# Minibinder design against Corynebacterium acetyl-CoA acetyltransferase

Target, acetyl-CoA acetyltransferase from Corynebacterium: MLTTTSIDPLQRRFGGDIHLPLGFKEEAREMDWELFTTIYSPTPSVRITQLQQWGENFHAELICSSKTHPTRHLHREVRAHGPISACTQFLGDLGRYVEIQSFHQREIFSATVTMLKVRHQYLRKTAWAIGFGANPENSIATAMSCAAERIHS

Starting minibinder: NSFLFSLKNGDGSLFLRGLLKQGINYLKEILKDYGFSHKEKLELYKRFHAVLKKLIKENPEKFKKMSDEELKEVYKEIADETIEKFQKEKKQ

Predicted starting complex, target first:
Amino acid sequence: MLTTTSIDPLQRRFGGDIHLPLGFKEEAREMDWELFTTIYSPTPSVRITQLQQWGENFHAELICSSKTHPTRHLHREVRAHGPISACTQFLGDLGRYVEIQSFHQREIFSATVTMLKVRHQYLRKTAWAIGFGANPENSIATAMSCAAERIHS
Amino acid sequence: NSFLFSLKNGDGSLFLRGLLKQGINYLKEILKDYGFSHKEKLELYKRFHAVLKKLIKENPEKFKKMSDEELKEVYKEIADETIEKFQKEKKQ
């Protein structure tokens, strides 16, 4: 009855030893890829993209959109100890702060996938999210943008 | 050489994927007015998605001809039936 190749959407799509963390796997059980990505990788209203680092300085483009007004493009720079801290600051400055509860990252050929669980600053609300990027830091930027969308919408 | 484009492409056409995504987003908005738990919402997403996917695959040309209003009516019908059946199962 149980098969390792058909239980979670990530393993089903990419095979091998690529799989979701346990808590994520339980939530996403039996979802096909389209449903999985729609739920856990939604289009974010604040999207961190083109994340780059020089020393302790992080630079990114923030693409802000909503149902009621045109998309805005912002360029921001922060000092941080790493890409997670930088993305936390970018989101927090725009009212979409999240706290990381767990972090998982894997390489899939020449790309990176980041899977993370976040919580709301004040509420007892948590959410998983997944994001792909050309490199580890932009995979984090995508995943955290999606997570913030899930927590704050 | 980036795999990002291949990672985002699933099986099936962009048309099918677009309608499925639109339908799920419709259900997300509808469920905001209900008091379902997180687990219950996930089950409703799975059931709705399966029904819609089957309907589109059975007659894709019909869906290609539908207006936005007609598509919304299809989503509404599936959502109403899915929620009603789920609520009946909870009472049993």
């Amino acid at each position: 009855m149980l098969t390792t190749t058909s239980i979670d959407p990530l393993q089903r799509r990419f095979g091998g030893d690529i799989h979701l963390p346990l808590g994520f796997k339980e939530e996403a059980r039996e979802m096909d890829w389209e449903l999985f990505t729609t739920i856990y990788s939604p289009t974010p209203s604040v999207r961190i993209t083109q994340l780059q680092q020089w020393g302790e300085n992080f630079h990114a483009e923030l693409i802000c959109s909503s149902k009621t007004h045109p998309t805005r493009h912002l360029h921001r720079e922060v000092r941080a100890h790493g890409p997670i801290s930088a993305c936390t600051q970018f989101l927090g400055d725009l009212g979409r702060y999240v706290e990381i509860q767990s972090f998982h990252q894997r390489e899939i050929f020449s790309a990176t996938v980041t899977m993370l669980k976040v919580r709301h600053q004040y509420l007892r609300k948590t959410a998983w999210a997944i994001g792909f990027g050309a490199n580890p830091e932009n995979s984090i930027a995508t995943a955290m943008s999606c997570a913030a969308e899930r927590i704050h919408s | 050489n980036s795999f990002l484009f291949s990672l985002k492409n699933g099986d099936g056409s962009l048309f099918l994927r677009g309608l499925l995504k639109q339908g799920i987003n419709y259900l997300k908005e509808i469920l905001k007015d209900y008091g379902f738990s997180h687990k219950e919402k996930l089950e409703l997403y799975k059931r709705f998605h399966a029904v819609l996917k089957k309907l589109i695959k059975e007659n894709p040309e019909k869906f290609k001809k539908m207006s936005d209003e007609e598509l919304k009516e299809v989503y509404k019908e599936i959502a109403d039936e899915t929620i009603e059946k789920f609520q009946k199962e909870k009472k049993q």

All structures and binding effects described here were predicted rather than measured.

Design 1. L4K and Y45M lowered predicted affinity relative to the starting binder. In the binder's first helix, Leu4 had rested on target Gly133 and Ala134, whereas lysine found no stable partner. Met45, in the third helix, still touched target Ile39. The binder shifted and its Leu7 lost its contacts, suggesting that a charge suited this nonpolar patch poorly.

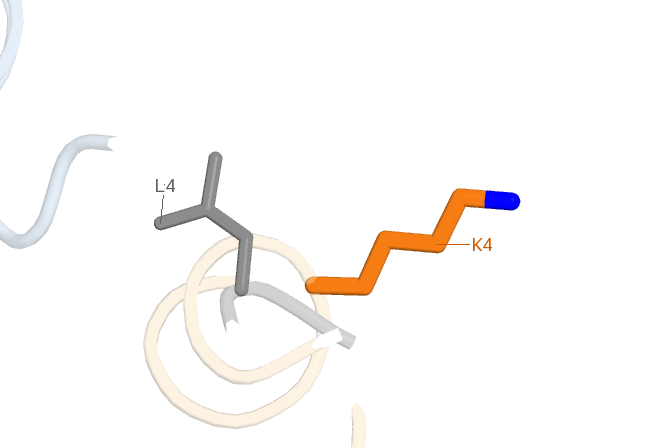
L4K, with the old binder laid onto the new pose and no target residue near enough to draw; close-ups show old side chains in gray, new ones in orange and target residues in blue. In every panel, a dashed line is a polar contact in that particular model; the text follows the consensus of the predictions, so the two can differ.

Design 2. With I24Y and H49R, predicted binding was weaker. In the second helix, Tyr24 kept isoleucine's contact with target Leu35 but exchanged Thr38 for Ile39. In the third, His49 had hydrogen-bonded to target Asp32 and lain against Leu35, while arginine formed salt bridges to Asp32 and Glu34. The binder moved, perhaps to accommodate the larger side chains.

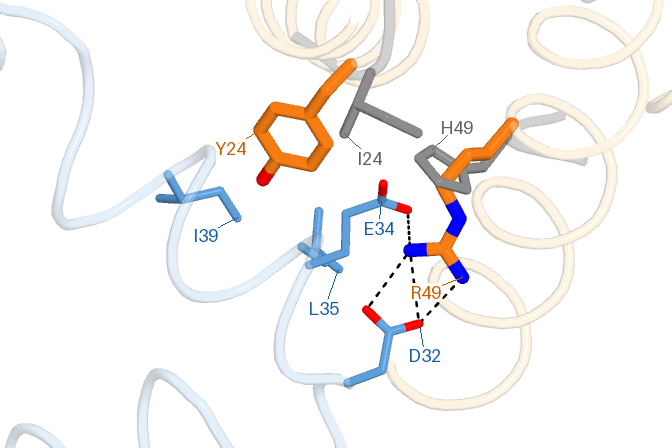
H49R and I24Y by target Asp32, Glu34, Leu35 and Ile39, with the old binder overlaid on the new pose.

Design 3. N1S and S2D left predicted affinity about the same, and the starting binder remained the running best. Neither N-terminal position engaged the target steadily before or after, which probably explains the tolerance.

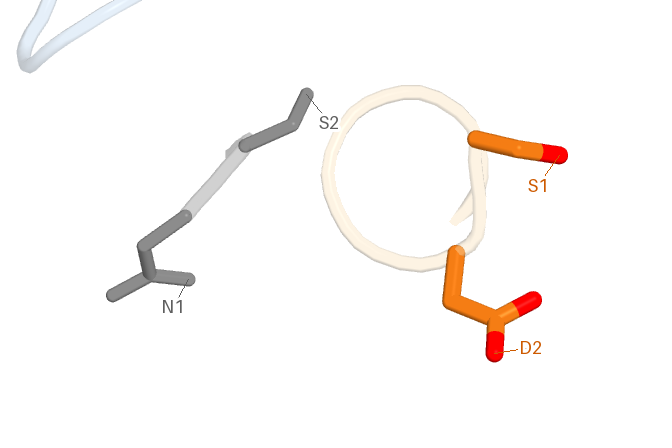
N1S and S2D, with the old binder overlaid on the new pose and no target residue within drawing range.

Design 4. L4Y and K28T brought a large predicted loss. Leu4 had covered target Gly133 and Ala134, and Lys28, in the second helix, had hydrogen-bonded to the backbone of target Thr38. Tyrosine is bulkier and threonine much shorter, but the variant could not be placed reliably, so the cause stayed unclear.

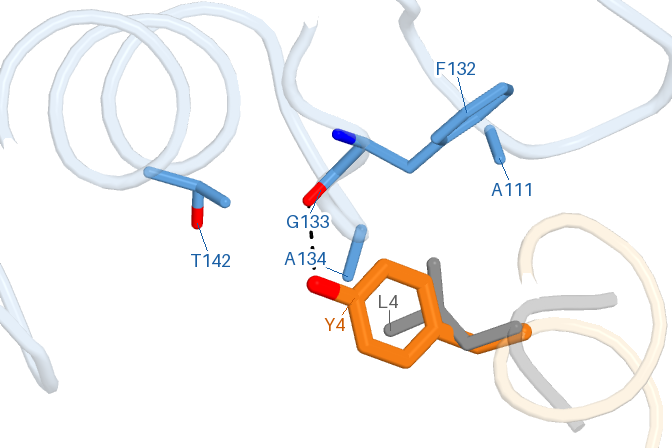
L4Y near target Ala111, Phe132, Gly133, Ala134 and Thr142.

Design 5. L7I and K53Y underperformed by a wide margin in silico. Leu7 had packed against target Phe14 and Phe132, with a backbone hydrogen bond to Arg13; isoleucine retained none of this. Position 53, in the third helix, traded a salt bridge to target Asp32 for contacts with Arg29 and Glu30 in a different binding pose. Isoleucine branches next to the backbone and may have fitted the aromatic patch poorly.

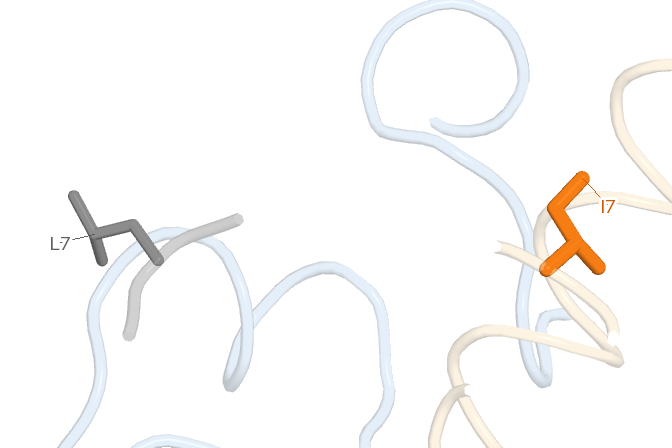
L7I, with the old binder overlaid on the new pose and no target residue close enough to show.

Design 6. K21E and Y45A raised predicted affinity, and both were carried forward in the new running best. In the second helix, Lys21 had only grazed target Thr38 and Thr43, while glutamate settled against Thr38. Ala45 gave up most of tyrosine's contact with target Ile39. Binder Arg17 gained a hydrogen bond to target Thr37, and binder Leu20 and His49 reached target Glu34, although Lys28 lost its hydrogen bond. The helices may have seated better, but neither mutation was tested alone.

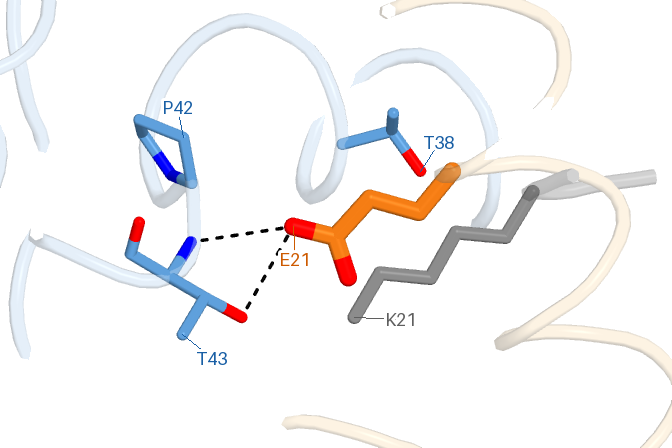
K21E beside target Thr38, Pro42 and Thr43.

Design 7. Predicted affinity fell sharply with L4F and K53N. Phe4 kept leucine's contacts with target Gly133 and Ala134 and added Ala111. The short, neutral Asn53 scarcely reached target Asp32 and Glu34, both salt-bridged by lysine in the running best. Either the ring's bulk or the change at position 53 could have been responsible.

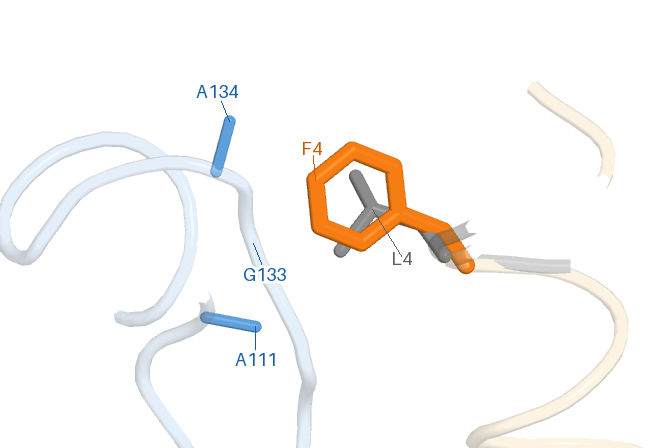
L4F against target Ala111, Gly133 and Ala134.

Design 8. R17Y and K53I made predicted binding much weaker. Arg17, in the second helix, had lain against target Glu34 and hydrogen-bonded to Thr37. Together the mutations removed two positive charges facing target Asp32 and Glu34, a possible cost, though no dependable pose emerged to show the new contacts.

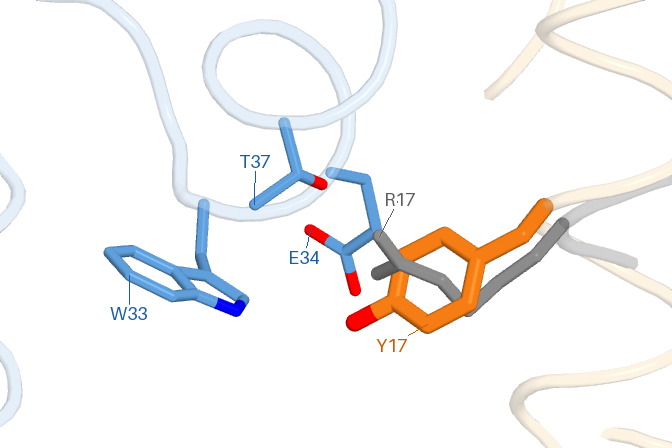
R17Y near target Trp33, Glu34 and Thr37, with the variant laid onto the earlier design's pose.

Design 9. A large predicted loss followed L7G and E21L. Leu21 touched target Thr38 as glutamate had. Gly7, however, gave up leucine's packing against target Phe14, Phe109 and Phe132 and only brushed Arg13. The binder shifted, and its Leu4 slid from target Gly133 and Ala134 to Phe132. Glycine leaves a gap and tends to destabilize helices, so it was the likelier cause.

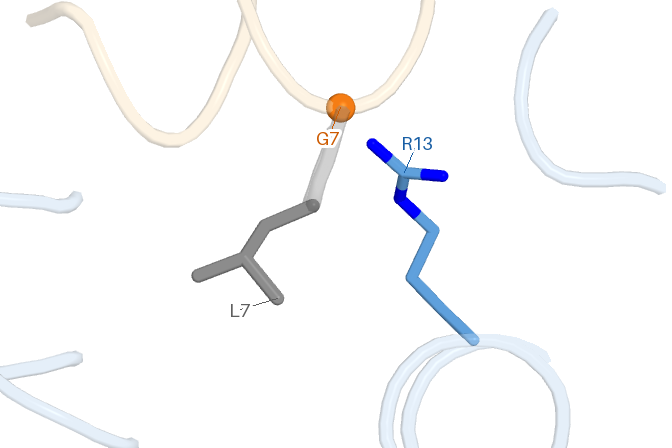
L7G near target Arg13, with the old binder overlaid on the new pose.

Design 10. K28H and K53I produced no clear change in predicted binding and were not kept. Lys28 had only skimmed target Ser153, and histidine made no lasting contact. Ile53 lost both salt bridges to target Asp32 and Glu34. Those bridges therefore seemed dispensable, which shifted suspicion toward L4F in design 7 and R17Y in design 8.

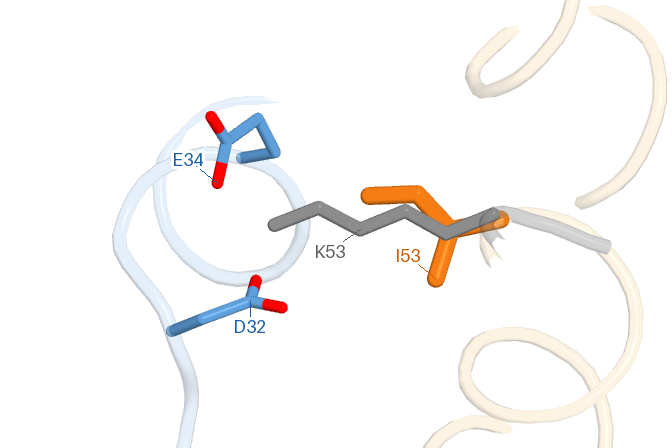
K53I beside target Asp32 and Glu34.

Design 11. G12S and L71R outperformed the running best in silico and were both carried forward. In the loop after the first helix, Gly12 had lacked a steady partner, whereas serine hydrogen-bonded to target Glu34. Position 71, in the fifth helix, had no steady target contact with either residue. A hydroxyl meeting a carboxylate was a plausible source of the gain, but an indirect effect of Arg71 could not be excluded.

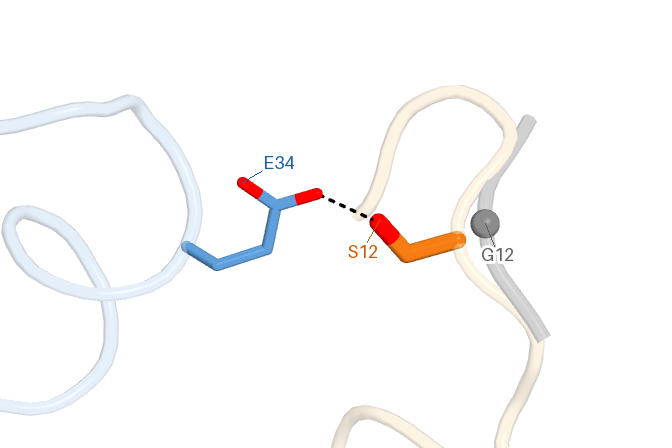
G12S next to target Glu34.

Design 12. Predicted binding weakened with L4F and L7F. Phe4 again added target Ala111 to leucine's contacts. Phe7 kept the backbone bond to target Arg13 and the packing on Phe14 and Phe132, but exchanged Phe109 for Ala111. The patch appeared to suit leucine's size and flexibility better than two rigid rings.

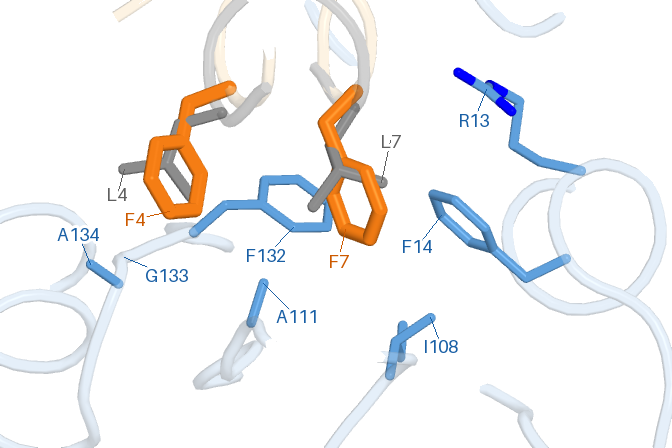
L7F and L4F among target Arg13, Phe14, Ile108, Ala111, Phe132, Gly133 and Ala134.

Design 13. G18K and F48R gave a predicted loss. These positions, in the second and third helices, made no steady target contact before or after, so direct contacts did not explain it. Binder Glu21 did lose a hydrogen bond that it made to the backbone of target Thr43 in the running best. Replacing a hydrophobic phenylalanine may have disturbed the binder's own packing.

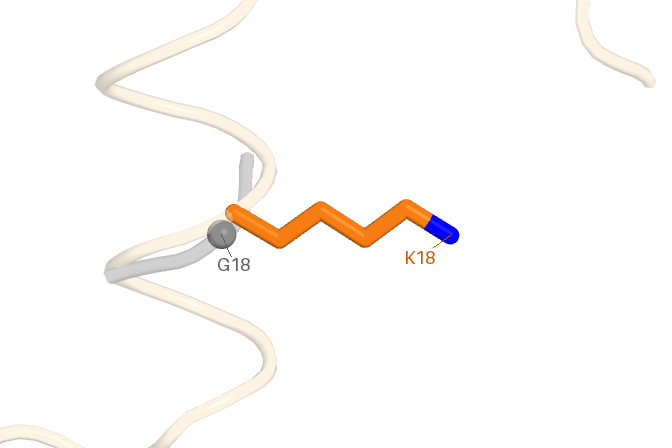
G18K, with no target residue near enough to draw.

Design 14. With G10I and H49F, predicted affinity dropped steeply. In the loop, Ile10 packed against target Arg13, which glycine had hardly touched. Phe49 stayed against target Glu34 and Leu35 but lost histidine's hydrogen bond and packing with Asp32, and binder Ile24 let go of Leu35. Phenylalanine cannot donate that bond, though the loop may also have needed glycine's flexibility.

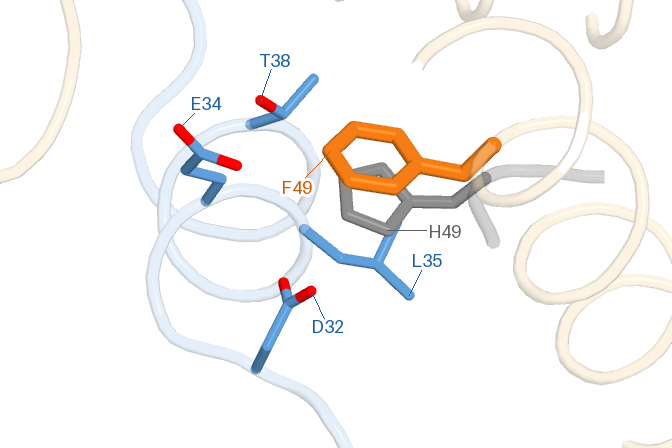
H49F among target Asp32, Glu34, Leu35 and Thr38.

Design 15. A45E and K53M performed about as well as the running best in silico and were not retained. Glu45 restored the packing on target Ile39 that alanine had mostly given up, and Met53 replaced lysine's salt bridges with packing on target Glu34. Binder Lys28 came close to the like-charged target Arg150, and binder Ile24 lost target Leu35. Unless opposing effects cancelled, the salt bridges again seemed to matter little.

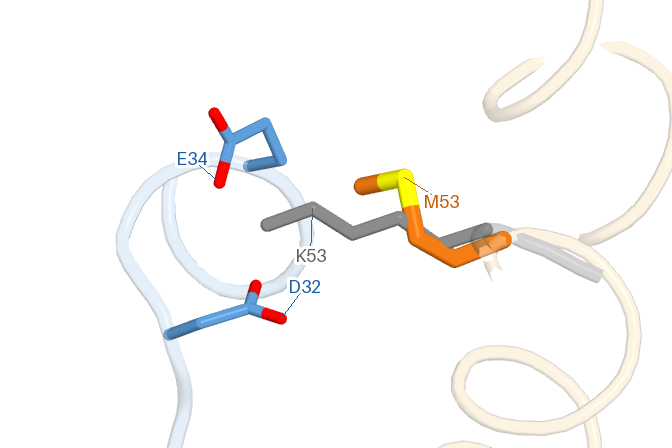
K53M beside target Asp32 and Glu34.

Design 16. R17Y and E21K left predicted binding far weaker. Tyr17 preserved arginine's contact with target Glu34 and its hydrogen bond to Thr37, but not its charge. Lys21 still touched target Thr38 but lost both of glutamate's hydrogen bonds to Thr43. The missing charge beside Glu34 and the missing acceptor beside Thr43 may each have contributed.

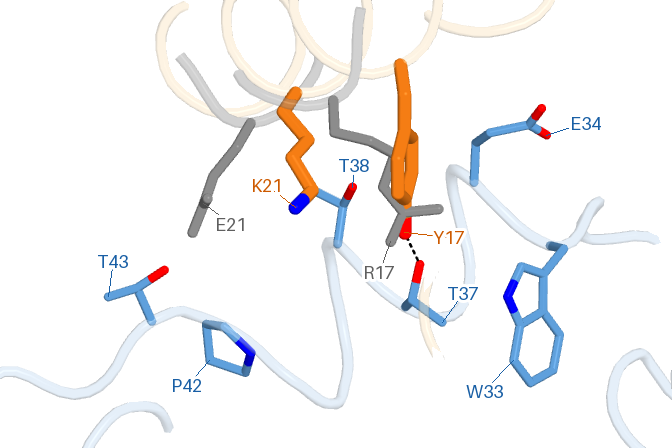
R17Y and E21K near target Trp33, Glu34, Thr37, Thr38, Pro42 and Thr43.

The best overall was design 11, carrying G12S, K21E, Y45A and L71R. It far outperformed the starting binder in silico, and its interface was modelled with confidence.

Final minibinder: NSFLFSLKNGDSSLFLRGLLEQGINYLKEILKDYGFSHKEKLELAKRFHAVLKKLIKENPEKFKKMSDEERKEVYKEIADETIEKFQKEKKQ

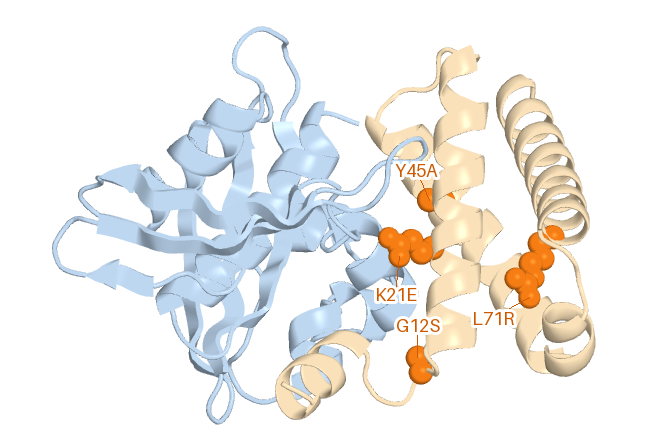
The final complex, with the target in pale blue, the binder in pale orange and side chains that differ from the start as orange spheres.

Because mutations came in pairs, preferences at single positions remain inferences. The predictions favored leucine at binder positions 4 and 7, covering the target's nonpolar patch of Phe14, Phe109, Phe132, Gly133 and Ala134. Every design that replaced either leucine underperformed.

Along the target's stretch from Asp32 to Thr43, they favored well-placed polar groups: a small hydroxyl at binder position 12 for Glu34, arginine at 17 for Glu34 and Thr37, glutamate at 21 for Thr38 and Thr43, and histidine at 49 for Asp32. Binder Ile24 supplied compact hydrophobic packing on target Leu35 and Thr38. Binder positions 1, 2, 28, 45 and 53 accepted at least some changes.

The predictions argued against charge or aromatic bulk at position 4, glycine, isoleucine or phenylalanine at 7, tyrosine at 17, and replacing His49. Extra contacts or salt bridges did not by themselves ensure a predicted gain.